User: The target is malate dehydrogenase from Sorangium cellulosum: MANRRKIALIGAGNIGGELAALIARKELGDVVLFDIPQKTDFAKGKALDLEQNGAVLGYDASIKGTSSWADCAGADVLIVTAGIPRKPGQSRDDLVATNLPIIRSVADGAKEHCPNALVIVISNPIDAMVYEFKRRTGFPRERVLGMAGVLDSARFQLFLAREANVSVKDVRAMVLGGHGDDMVPIPSACTINGVRATELISKEKLDALIARTRKGGGEIVQLMGTSAYYAPASSAVAMAESYLLDQKRLLPVAAYLDGEYGYKDIFMGVPVILGGKGIEKIVELPLTAEEKEMLAKSAKSVQGITDVVKASS
The starting minibinder is: RRKLSPADQAIFDEAKAAFKRGDYDELLRLMQEIRSRNGLPPLTEDPQEVILWSMFGDGMTFDEALRFIS

This is the structural model for those sequences.
């Protein structure tokens, strides 16, 4: 009997479809592509197309479209993309109110059917949704992650590489804190093939790249008319792969804090060692005074949205 | 913070029952009925999706249903 891993993708939209394609191509396991009953045939069609793609690209995976939680049973990884996108004029709090019932429903399904899964939450606002997911399920913090810092760091890496006129392959970047406007790029931790980025790029230029990184998701929405899905999907797959293959990668993810960096009872983007046990260690980076100040501002903002979630019934 | 009438609560409870039996058209019709009874415009696609996702478990409270009514 093959001991293939099972990855449940909760949401069969653009990110869900790209997740399925990447997971299948990497042969990380069998995929369950889950959506609401009105979209069952859409999920089945997408799954069939992705199975046919395996004959072209040379991968073996079962990809099942469904609206039944029973099909997700015993999943090793659960990646949550379900949610309504933020609309023009909608406040962050309104988006939380819209998506909280969705995330609670997914959390209930995960608790019943996938009690041992590693959970990666992509649903926005990520910092709020991942907090409610952990609270609702009671899952240990080692197995509940928000996808944020990998994506934000990758955006910063691209801009650093372009500024320095080098390959993205040679750039390492670190972005911590809340997702989106609350992110905290860490220039002191950024390198270009081992050379500190602060030695190669002026502070003025670095500050401009940081500002652009902070607006990265919004820039794509403005250009495409929809949210990004290629890089977000790849970011979550990197997290899932590190867990499934026990790679022990050091990745910035939204993790539940219980004293680390001086914060408690919030999720924030921090570097973690992600291996076969989930989050095996939260790494506390040495930060400059400026970086510490920015992280404190980010934590205050994240605490604000966390308080909104906690006050909701 | 609007409180649904006993009649609206009964319709919401029947909507939950419709979801459990797989009658999703009836579920959405009943939620539209609550909306009509409260003078709100017809459900659009996004509120329908929120409702359907939320009914897999106890994800939507009565008070949260009222938000989608208003």
Where do they meet?

Reply: The binder's third helix and the following loop lie between the target's Phe34–Lys39 stretch and its helix bearing Pro101, Ile102 and Ser105. All structures and outcomes here are computed; nothing has been made or measured.

User: Binder Phe56 touches target Phe34, Ile36, Pro37 and Trp69, while Asp58 has backbone hydrogen bonds with target Asp108 and Arg136. Is F56M/D58N an upgrade over the start?

Reply: Yes, a predicted upgrade, and it becomes the reference, the best design so far. Met56 keeps those contacts except Trp69, and Asn58 keeps both bonds. Flexible methionine may fit better, or removing a negative charge near Asp108 may help.

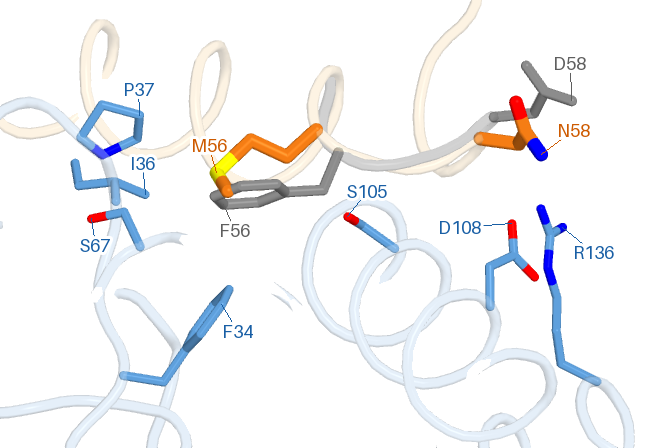
F56M/D58N near target Phe34, Ile36, Pro37 and Asp108, with old side chains gray, new ones orange and target residues blue. These views use one predicted model apiece and draw its polar contacts as dashes; a bond that most other predictions lack is treated as absent in the text.

User: Binder Leu52 touches target Ile36 and Gln38, and Trp53 nestles among Ile10, Phe34, Ile36, Ala82, Ile102 and Val106. Asn58 has those backbone bonds. Does L52V/W53L/N58E tend to improve or spoil binding?

Reply: It spoils predicted binding badly, leaving no reliable pose. Smaller side chains probably underfill this hydrophobic site, though the three substitutions cannot be separated.

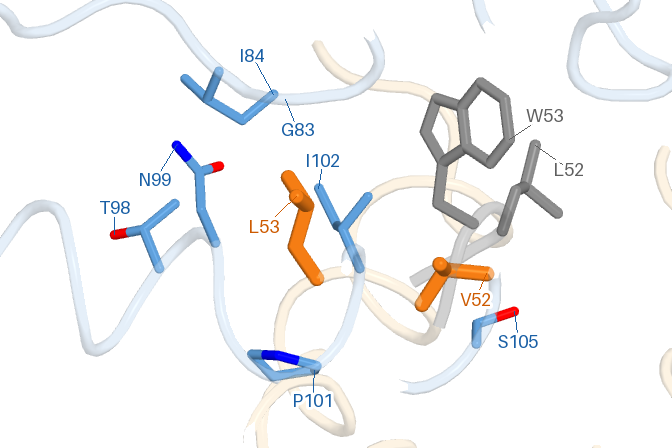
W53L and L52V overlaid on the earlier pose, near target Ile84, Pro101 and Ile102.

User: Binder Leu66, in the fourth helix, makes no lasting target contact. Is L66A tolerated without loss of affinity?

Reply: Yes, predicted affinity even improves, so this is the new reference. Ala66 also stays off the target, and Met56 loses target Ile36. The contacts do not explain the gain.

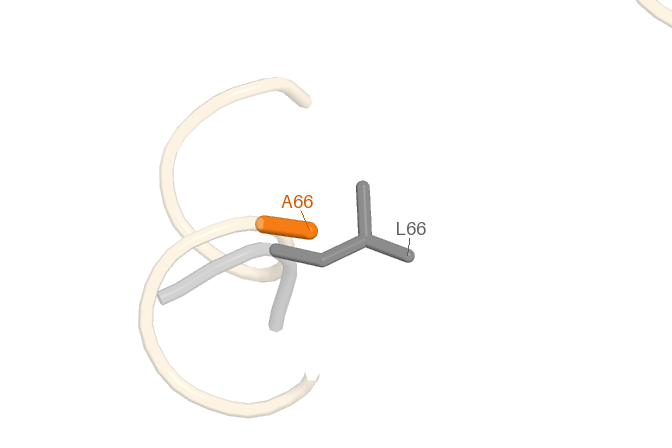
L66A, with no target residue close enough to show.

User: Binder Trp53 still occupies its pocket. Is W53Y alone an upgrade?

Reply: No, it is a large predicted downgrade, with no dependable pose. Tyrosine is smaller and carries a polar hydroxyl, so the pocket probably needs tryptophan's broad double ring.

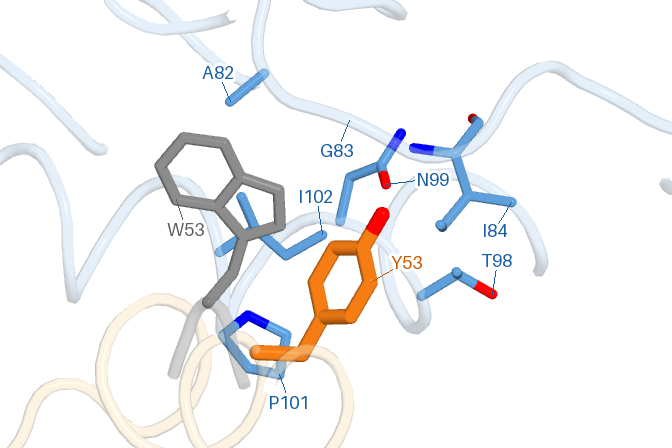
W53Y overlaid on the earlier pose, near target Ala82, Ile84 and Ile102.

User: Binder Met56 now touches target Phe34, Pro37 and Ser67, and Gly57 has a backbone hydrogen bond with Ser105. Does M56W/G57S improve or spoil binding?

Reply: Modelled binding is much worse, and the placement is uncertain. Tryptophan may be too bulky here, or the loop may need a backbone shape that only glycine adopts easily.

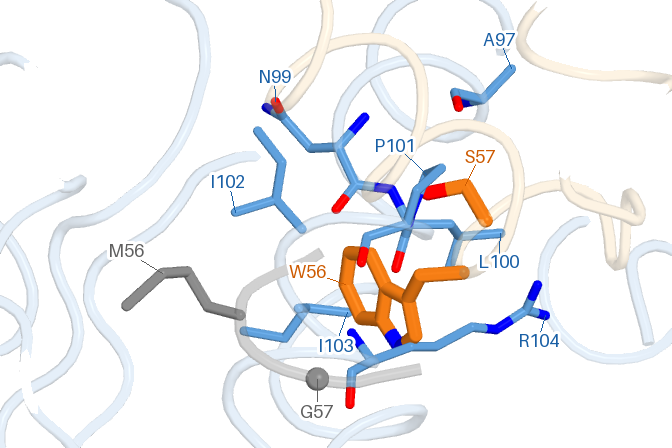
M56W/G57S overlaid on the earlier pose, near target Pro101, Ile102 and Arg104.

User: Binder Pro47 has no regular target partner, and Met60 rests on target Pro101. Is P47Q/M60P tolerated?

Reply: Yes, with predicted affinity about unchanged, so the reference stays. Gln47 finds no partner, and Pro60 only grazes target Arg136. Met56 regains Ile36 while Asn58 loses its backbone bonds, so gains and losses may cancel.

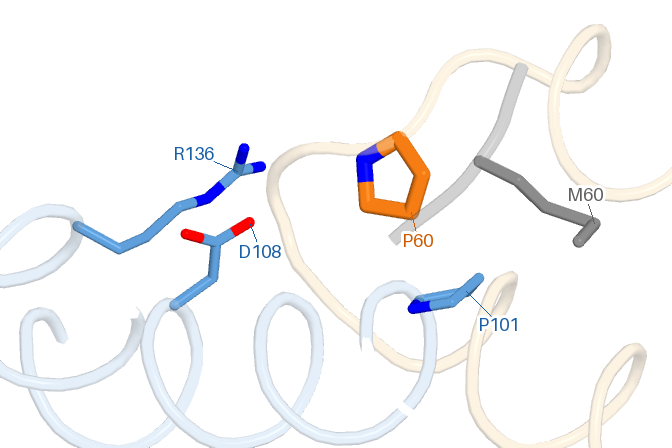
M60P with target Pro101, Asp108 and Arg136.

User: Binder Asp46 and Glu49 form salt bridges with target Lys87 and Lys39, respectively, and both touch Ile84. Asn58 bonds to Asp108 and Arg136. Is D46L/E49F/N58H an upgrade?

Reply: No, it is a steep predicted downgrade, without a trustworthy pose. Hydrophobic replacements would deprive both lysines of their acidic partners, a likely cost, though His58 may contribute.

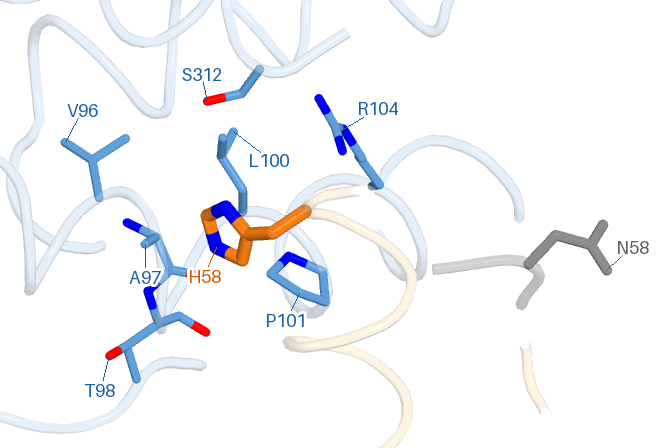
N58H overlaid on the earlier pose, near target Thr98, Pro101 and Arg104.

User: Neither Pro47 nor Phe62 of the binder consistently touches the target. Does P47Q/F62A improve or spoil binding?

Reply: It improves predicted binding and becomes the reference. Neither new residue engages the target, but Met56 regains Ile36 and Asn58 gains a hydrogen bond to Asp108, while losing its bond to Arg136. Met60 leaves Pro101. The binder may settle differently, but neither substitution is isolated.

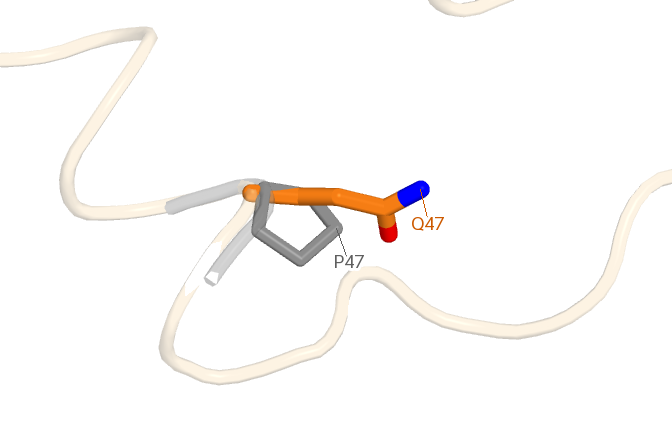
P47Q, with no target residue within drawing range.

User: Binder Leu27, in the second helix, and Thr61, in the loop, also lack steady target contacts. Is L27Y/T61S tolerated?

Reply: No, predicted affinity falls. Both positions remain off the interface, yet the hydrogen bond Asn58 gained and Glu64's salt bridge with target Arg104 disappear. A disturbance of the binder's own packing could be responsible.

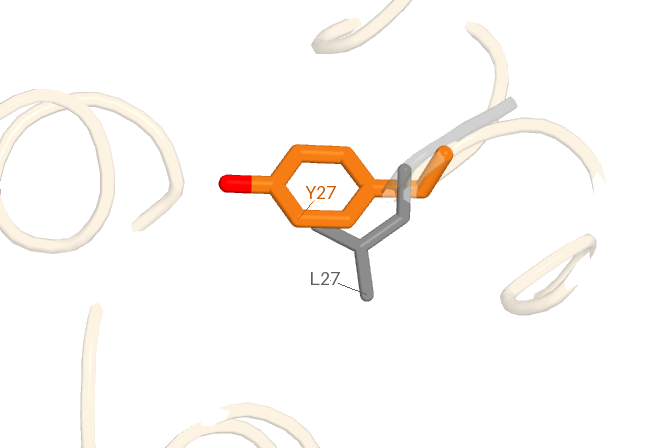
L27Y, with no target residue nearby.

User: Binder Met56 currently spans target Phe34, Ile36, Pro37 and Ser67. Is M56T an upgrade?

Reply: No, it is a predicted downgrade. Thr56 hydrogen-bonds to target Ser105 but retains only Ile36 of those partners. Its short, branched side chain probably cannot cover this largely nonpolar patch.

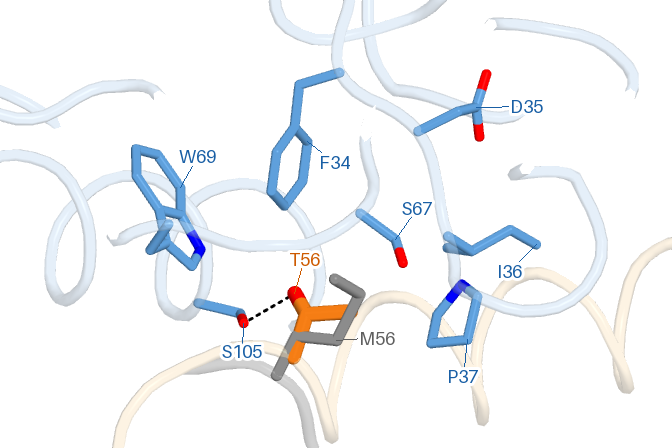
M56T with target Phe34, Ile36, Pro37 and Ser105.

User: Binder Thr44, in the loop before the third helix, has no steady target contact. Does T44S improve or spoil binding?

Reply: Neither, by prediction, so the reference stands. Ser44 also makes no contact, and the loss of Glu64's bridge to target Arg104 seems to matter little.

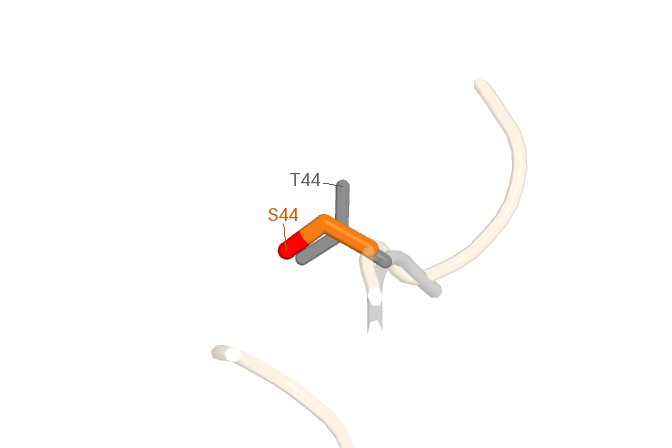
T44S, with no target residue close enough to show.

User: Binder Gln9 and Met60 have no steady target partners now, and Arg67 just brushes target Ala97. Is Q9K/M60P/R67S tolerated?

Reply: Yes, and predicted affinity improves greatly, making this the reference. Lys9 and Pro60 stay off the target, and Ser67 grazes its Pro101. Elsewhere, Phe19 reaches target Pro37, Glu64 pairs with Arg136, and Met56 replaces Gly57 in backbone bonding to Ser105. Glu49 also moves away from the like-charged Asp35. Better overall seating seems likely, though no single substitution can be credited.

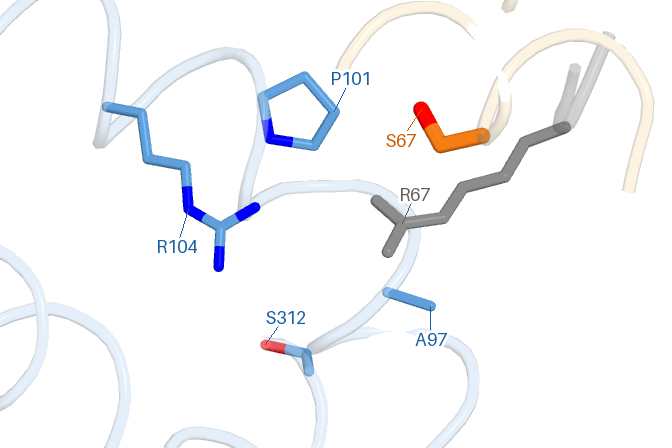
R67S with target Ala97, Pro101 and Arg104.

User: Binder Leu27 and Thr61 still lie off the interface. Is L27Y/T61S an upgrade over this reference?

Reply: No, here it is a large predicted downgrade. Neither new residue engages the target, but the Phe19 contact and Met56's bond to Ser105 vanish, and Glu49 nears target Asp35 again. This suggests the pair indirectly undoes the improved seating.

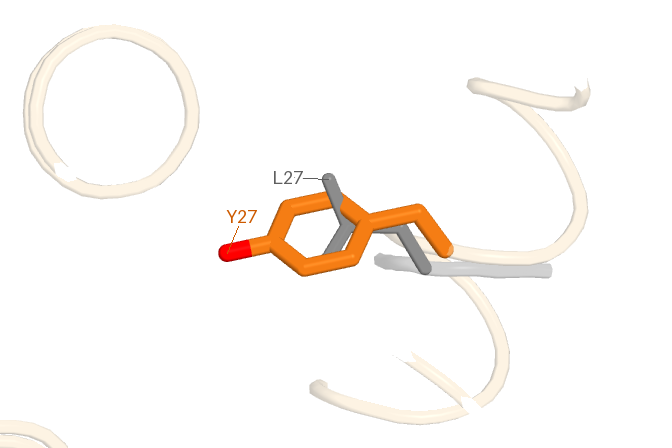
L27Y, with no target residue within drawing range.

User: Binder Phe19 rests on target Pro37, and Glu64 bridges to Arg136. Does F19L/E64D improve or spoil binding?

Reply: It spoils predicted binding severely. Both replacements lose their partners, probably through shorter reach, and binder Phe68 leaves target Pro101. A new hydrogen bond from Asp25 to target Gln38 does not compensate. Either substitution could account for the loss.

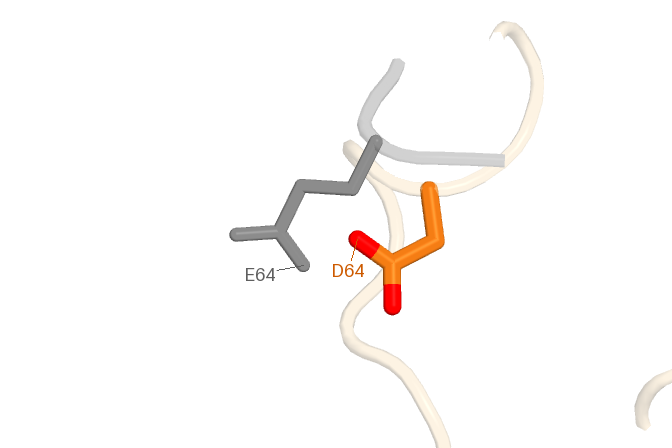
E64D with the old binder overlaid on the new pose and no target residue nearby.

User: Binder Thr44 still has no steady partner. Is T44S tolerated in this reference?

Reply: Yes, with predicted affinity about the same, so the reference stays. Ser44 remains uninvolved, and a new hydrogen bond from Arg1 to the backbone of target Ser313 brings no evident benefit.

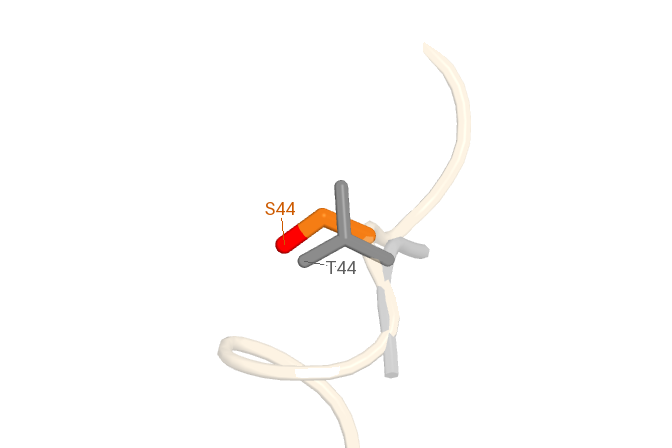
T44S, with no target residue nearby.

User: Which design is best overall?

Reply: The one carrying Q9K/P47Q/F56M/D58N/M60P/F62A/L66A/R67S, predicted to bind far better than the start: RRKLSPADKAIFDEAKAAFKRGDYDELLRLMQEIRSRNGLPPLTEDQQEVILWSMMGNGPTADEAASFIS

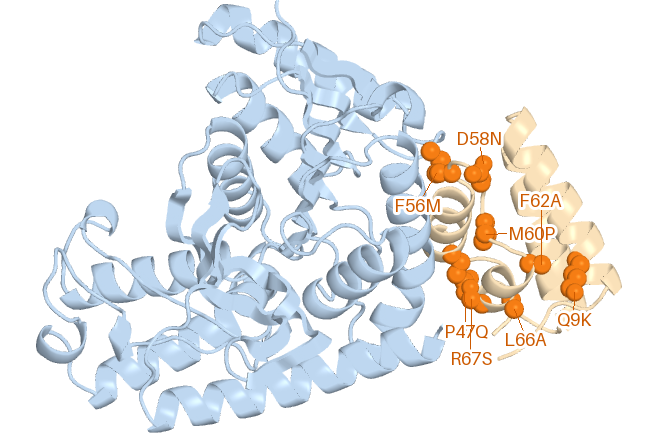
The whole final complex, target pale blue and binder pale orange, with side chains that differ from the start as orange spheres.

User: What does this target want from a binder?

Reply: The predictions favor tryptophan at binder position 53, filling the hydrophobic pocket, with Val50 and Leu52 packing alongside. Position 56 suits a long, flexible nonpolar side chain such as methionine across target Phe34, Ile36 and Pro37.

Around that core, they favor acids at 46 and 49 for target Lys87 and Lys39, and glutamate at 64 for Arg136. Aromatic Phe19 and Tyr24 cover target Pro37, and Phe68 covers Pro101. These preferences rest on contacts and combined substitutions, so they are less certain.

The predictions argue against smaller residues at 53, threonine at 56, M56W/G57S, and hydrophobic replacements for the acid pair. Positions away from the target matter too: L66A helps modelled binding, while L27Y/T61S harms it in both backgrounds.